# A nanobody against a desulfoferrodoxin iron-binding domain

The target is a desulfoferrodoxin ferrous iron-binding domain-containing protein from Candidatus Portnoybacteria.

Target sequence: MLISFPENPEKLTAFEKMHIPAVWLLGSQIKVTVGEKPHLMMPNHFIEWIELYDGEECLARVELRPQQKAEFIVDIGGRVGYFKARALCSQHGLWQSGWR

Starting nanobody, numbered sequentially along the chain: QVQLQESGGGLVQPGGSLRLSCAASGSTSGIYQMGWYRQAPGKQRELVAAIHRSGSTLYADSVKGRFTISRDNAKNTVYLQMNSLKPEDTAVYYCTAVEGSYFRLYWGQGTQVTVSS

Here is the predicted structure of the unmutated complex.
Amino acid sequence: MLISFPENPEKLTAFEKMHIPAVWLLGSQIKVTVGEKPHLMMPNHFIEWIELYDGEECLARVELRPQQKAEFIVDIGGRVGYFKARALCSQHGLWQSGWR
Amino acid sequence: QVQLQESGGGLVQPGGSLRLSCAASGSTSGIYQMGWYRQAPGKQRELVAAIHRSGSTLYADSVKGRFTISRDNAKNTVYLQMNSLKPEDTAVYYCTAVEGSYFRLYWGQGTQVTVSS
């Protein structure tokens, strides 16, 4: 499956704003939201899952259902790493936060 | 290494406004996130607002509609416009930055905001 990335992480297109996961470091937690504008969560069009990575290591995954918010929070306990997130849209494929 | 320099704190009456600024220097090309935390006497440090490199923003519920975070991309500077200030907004406000290579969190030295008659 091809992974979609932001063309410019500093300036997302409207389509990217709906799909690119945003990764936030909030103290000892990471919050992942999909996306800057809340993605639709309907039975035929929703974010199916979100994964958080440190480099190539998957740290956490959430499976989502329609009507849930497309987000999750992971406690990383002060861990420092190369954090990125991936999210699968049922209609628009796999998306990854920033190039790093 | 990222260094953060805050400014704009002070004493203000309830209902007033202040604008905080925070300039980042050093290895700034990798800054992923900037934001503001605050700590009132006897309380834990709490998130006030954050801005993502994408331009997305996040606010604590207690400040939504009153505070606005913004960023000057050319100057690596983040601002916090604080309107309709209340005594419960009294705190030391800390600028933060997250460096994206290793998601390292940096802190400024803090600036005092006091809302009092």

All structures and outcomes here are computed, and none has been confirmed by experiment.

## The CDR loops and the target strands

The first variant combines T57->S in CDR2 with Y102->F in CDR3, and predicted binding is unchanged. Either residue at 57 only grazes target W24. F102 keeps the tyrosine's packing against target V80, G81 and Y82 and its backbone hydrogen bond to G81, so the hydroxyl appears dispensable.

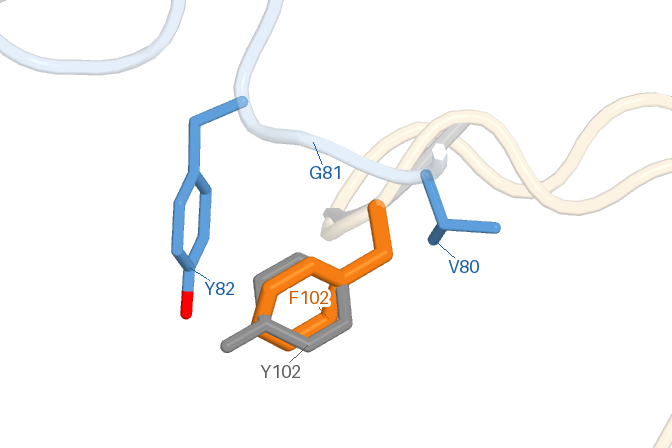
Y102->F beside target V80, G81 and Y82, with the old side chain gray, the new one orange and target residues blue. Here and below, any dashes link polar atoms that lie close in one sampled model; the discussion ignores those that don't recur across predictions.

Y32->E in CDR1 with R53->S in CDR2 ranks level with the starting design. Glutamate gives up the tyrosine's packing and backbone hydrogen bond at target V23, while serine drops the arginine's faint contacts around target E10. These losses and others nearby carry no evident cost, which the contacts don't explain.

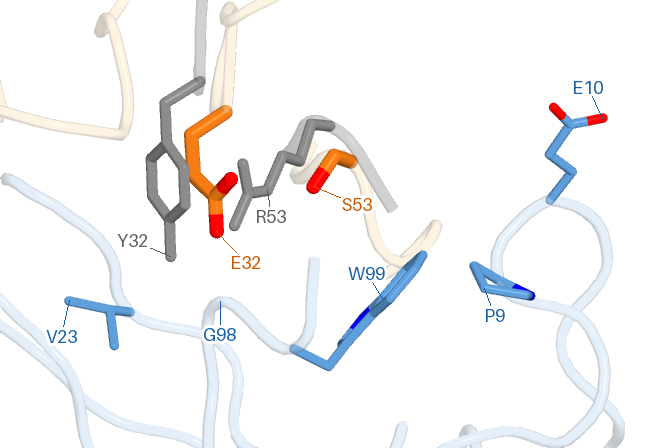
Y32->E and R53->S with target P9, E10, V23, G98 and W99.

With S56->I and F103->R, predicted binding is improved, and this variant becomes the running best. Isoleucine trades the serine's hydrogen bond to target E36 for broader packing that adds L12 and A22, while binder T57 now hydrogen-bonds to E36. R103 leaves the phenylalanine's place against target V23 and F83 to rest on V80, and binder Y102 moves in, replacing Y32 at V23. Covering more nonpolar surface may help, but neither edit can be credited alone.

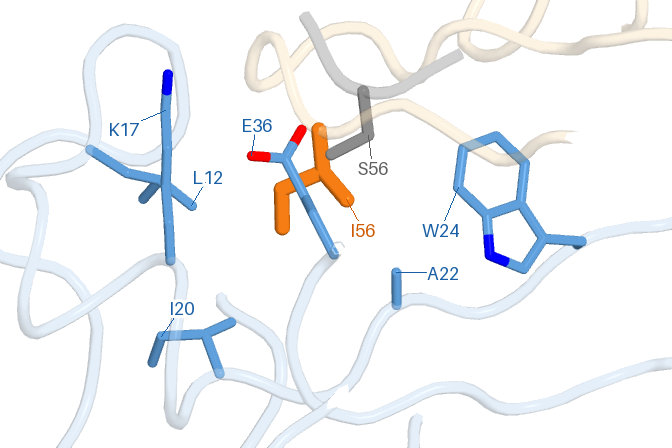
S56->I among target L12, K17, I20, A22, W24 and E36.

Y102->E leaves predicted binding unchanged. The tyrosine lies against target V23, L25 and F83 and hydrogen-bonds to the V23 backbone, whereas glutamate merely brushes V80. Despite those contacts, a ring at 102 seems to be optional.

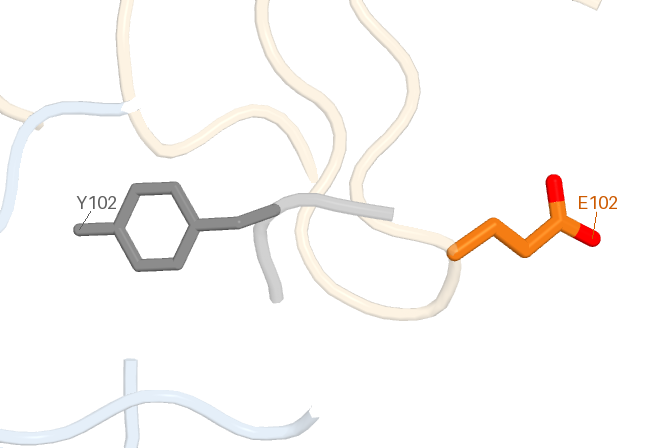
Y102->E, with the old binder laid onto the new pose and no target residue close enough to draw.

## CDR2 and the edge of CDR3

S54->R gives a poorer predicted binder. Like serine, arginine touches target L12, and it adds hydrogen bonds to the backbone of I20 and P21. However, binder I56 loses L12 and T57 loses its hydrogen bonds to target E36. The long side chain probably gains its contacts by unseating its neighbours.

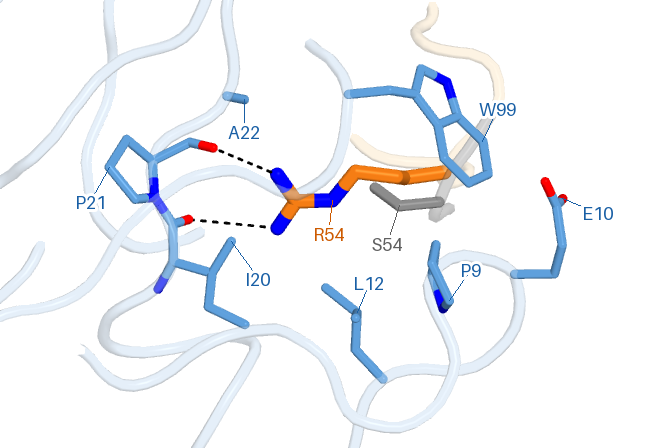
S54->R near target L12, I20 and P21.

Pairing S54->T with S101->A makes no difference to the ranking. Threonine keeps target L12 and adds P9, and alanine sits on target Y82 as serine does. Position 54 apparently has room for an extra methyl group.

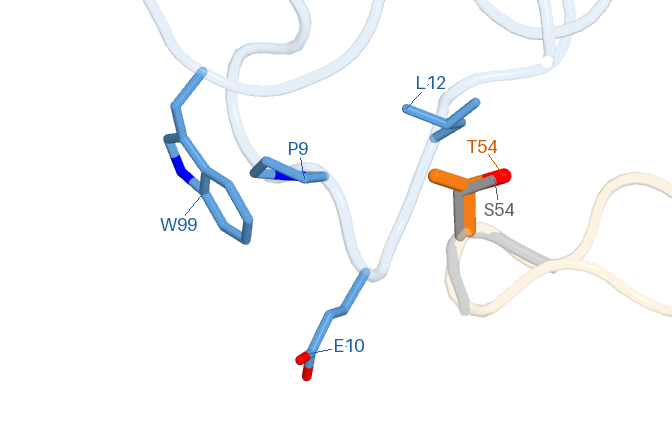
S54->T beside target P9, E10, L12 and W99.

S101->P with L105->F also ranks alongside the running best. Proline stays on target Y82, and F105 reaches target L25 and G27, where leucine has no steady contact. Binder Y102 meanwhile lets go of V23 and L25, so gains and losses may cancel.

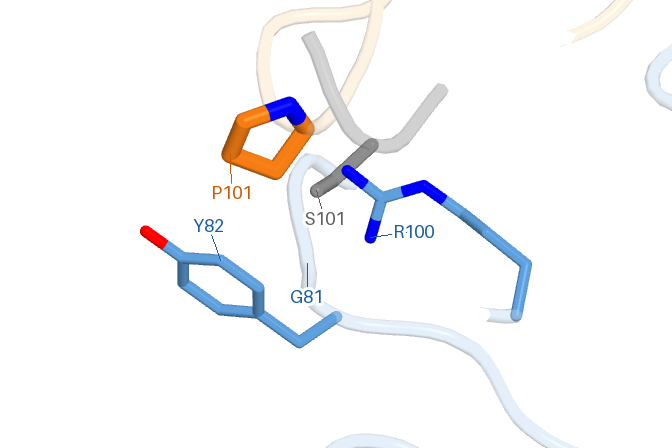
S101->P next to target G81, Y82 and R100.

Predicted binding holds steady with I56->N and L105->V. Asparagine keeps target A22 and W24 but loses L12 and E36, and valine only skims target L25. Position 56 thus tolerates a polar residue here, which cautions against crediting the earlier gain to hydrophobicity alone.

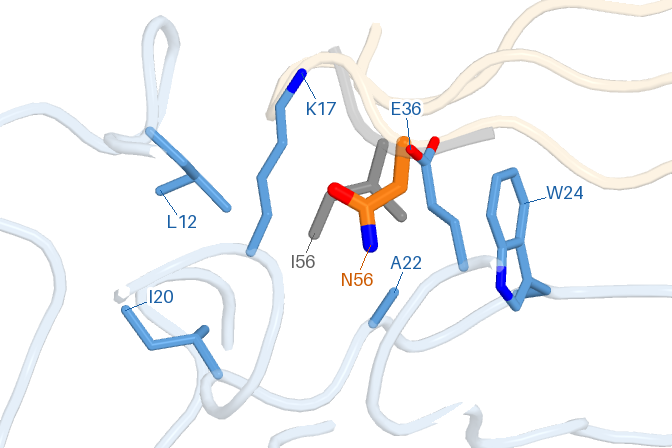
I56->N among target L12, K17, A22, W24 and E36.

L105->E ranks higher and is carried forward as the running best. Where leucine has no lasting partner, glutamate hydrogen-bonds to the backbone of target G27, plausibly through its carboxylate. The pose shifts too: binder Y32 regains the V23 backbone bond that Y102 gives up, and Y32 and Q33 settle on target L25. The edit is responsible, but the benefit could come from the new bond or from the repositioning.

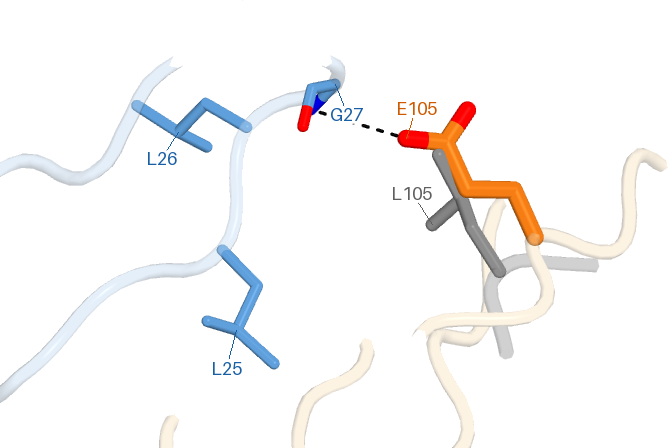
L105->E beside target L25, L26 and G27.

The variant with I56->V and S101->Y is a better predicted binder and takes over as the running best. Valine keeps target A22 and E36, exchanging L12 for K17 and W24, while binder S54 gains a backbone hydrogen bond with L12. S101 only grazes target V80, but tyrosine lies along V80, G81 and Y82 and pairs its backbone with G81. This restores the contacts Y102 makes in the starting design. Glycine leaves room for a flat ring, so the fit is sensible, though either edit may contribute.

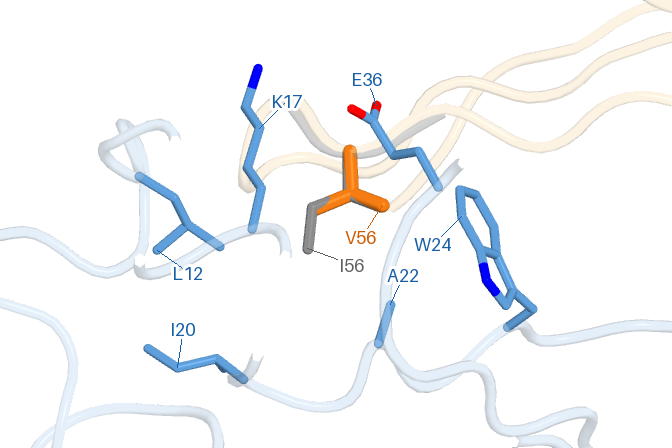
I56->V among target L12, K17, A22, W24 and E36.

## The polar rim and the central contacts

For R53->H with L58->F, predicted binding is unchanged. By now binder R53 forms a salt bridge with target E10, which histidine replaces with a hydrogen bond and packing on E10 and W99. F58 rests on target W24 just as leucine does. The salt bridge from framework D61 to target K69 also disappears, so neither charge pair looks essential.

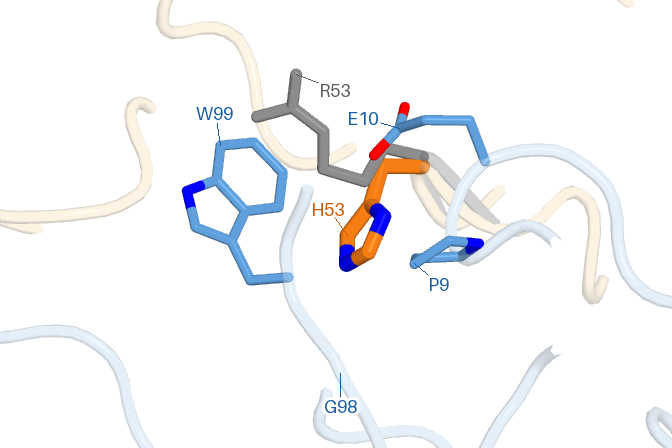
R53->H near target P9, E10, G98 and W99.

E105->T ranks about the same as the running best. Threonine loses the hydrogen bond to target G27 and finds no other steady contact. That bond is therefore unlikely to explain the earlier gain by itself, and removing leucine or shifting the pose may matter more.

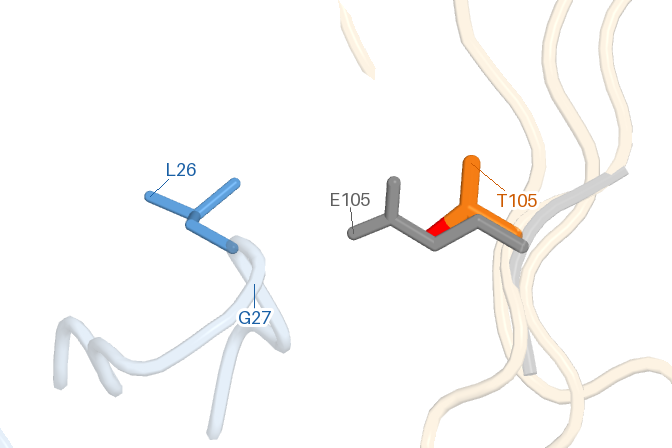
E105->T beside target L26 and G27.

Predicted binding is sharply reduced by H52->Y with E105->L. Histidine packs on target W24 and hydrogen-bonds to the V23 backbone, but tyrosine makes no stable contact. The nanobody adopts a different pose, with L105 away from target G27 and against target G55, Y82 and W99. The larger ring may not fit at 52, although this variant also undoes a favorable edit at 105.

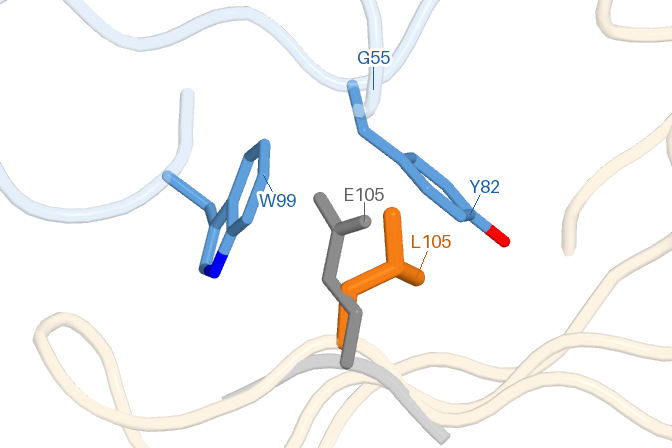
E105->L with target G55, Y82 and W99, the old binder laid onto the new pose.

R53->S together with G100->N ranks lower. Serine cannot keep the salt bridge to target E10. Binder G100 lies lightly against target L25, G81 and Y82, while asparagine brushes only G81. CDR3 may need glycine's small size or backbone freedom here, but the two effects cannot be separated.

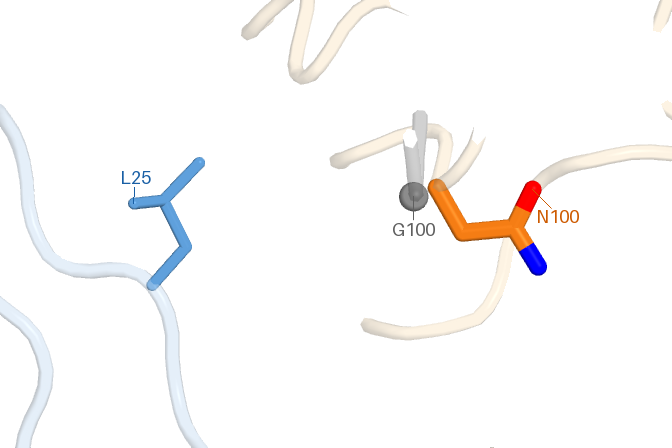
G100->N near target L25.

With R53->N and Y102->F, the ranking stays put. Asparagine also gives up the salt bridge to target E10, and phenylalanine keeps the tyrosine's contact with target V80. Losing the bridge is evidently tolerable, which points tentatively to G100->N as the previous variant's problem.

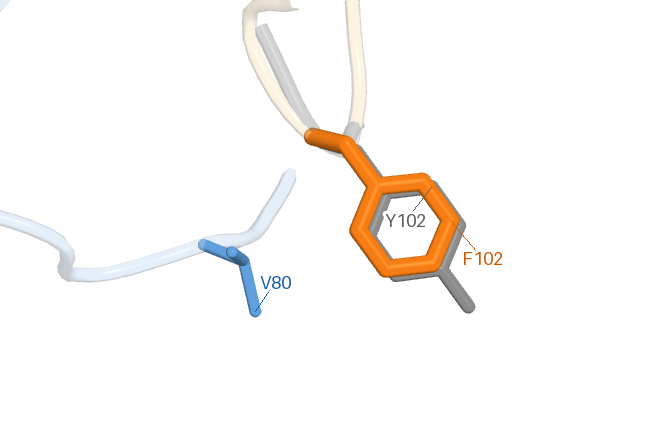
Y102->F beside target V80.

R53->S with G55->R makes a far poorer predicted binder. The bridge to target E10 goes again, and R55 only grazes target E10 and E36. Binder S54 loses its backbone bond with L12, and V56 loses K17 and A22. Since position 53 accepts other edits, the likelier cause is that replacing glycine distorts the CDR2 turn.

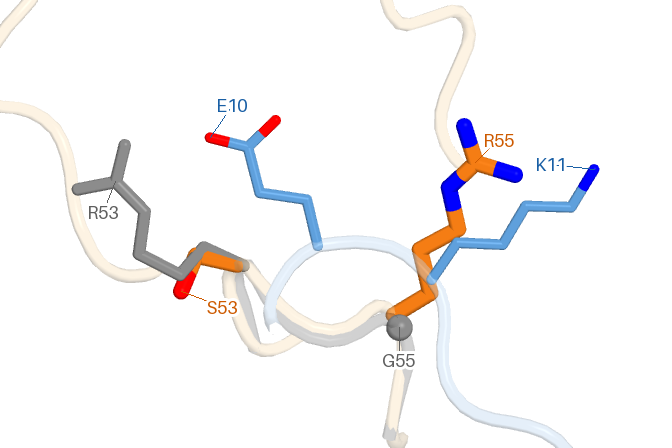
G55->R and R53->S near target E10 and K11.

V98->A with Y101->L ranks much lower. Alanine still touches target L25, but binder Y32 and Q33 come off it, and Y32 loses its bond to the V23 backbone. Leucine only skims target G81 and Y82, without the tyrosine's packing or backbone bond. Both the smaller residue at 98 and the missing ring could contribute.

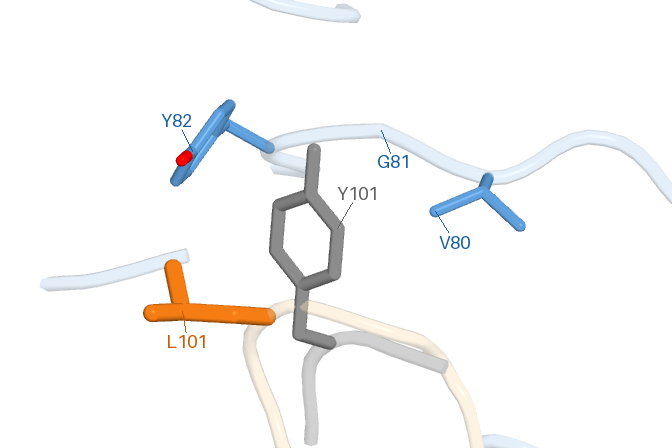
Y101->L beside target V80, G81 and Y82.

## The interface as a whole

The best design overall is the variant that introduces V56 and Y101. It differs from the start by S56->V, S101->Y, F103->R and L105->E, ranks far higher, and has a confidently predicted interface.

Final sequence: QVQLQESGGGLVQPGGSLRLSCAASGSTSGIYQMGWYRQAPGKQRELVAAIHRSGVTLYADSVKGRFTISRDNAKNTVYLQMNSLKPEDTAVYYCTAVEGYYRREYWGQGTQVTVSS

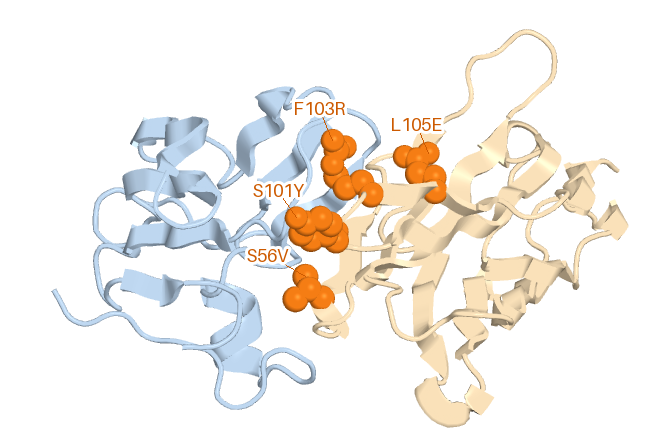
The final complex, with the target pale blue, the binder pale orange and side chains that differ from the start as orange spheres.

The predictions favor a binder that covers the target strand from A22 to L25 and holds the loops on either side. Binder H52 and Y32 hydrogen-bond to the V23 backbone, and Q33 to that of L25. Binder A50, H52, V56 and L58 cover target W24, while Y32, Q33 and V98 cover L25.

In CDR2, the predictions favor a small residue at 54, glycine at 55 and a compact side chain such as valine at 56, with T57 bonding to target E36. In CDR3, they favor glycine at 100 and tyrosine at 101, lying along target V80 to Y82. Binder R103 ends up against target L25 and I76, bonding to the backbone of G27, G77 and R79, though its contribution is never isolated. At 105, polar glutamate or threonine is preferred to leucine. Positions 53 and 102 are comparatively permissive.

The clearest edit to avoid is arginine at 54. Tyrosine at 52, arginine at 55, asparagine at 100, alanine at 98 and leucine at 101 are also suspect, although each appears only alongside another edit. Across these predictions, keeping the loops seated seems to matter more than adding an individual hydrogen bond or salt bridge.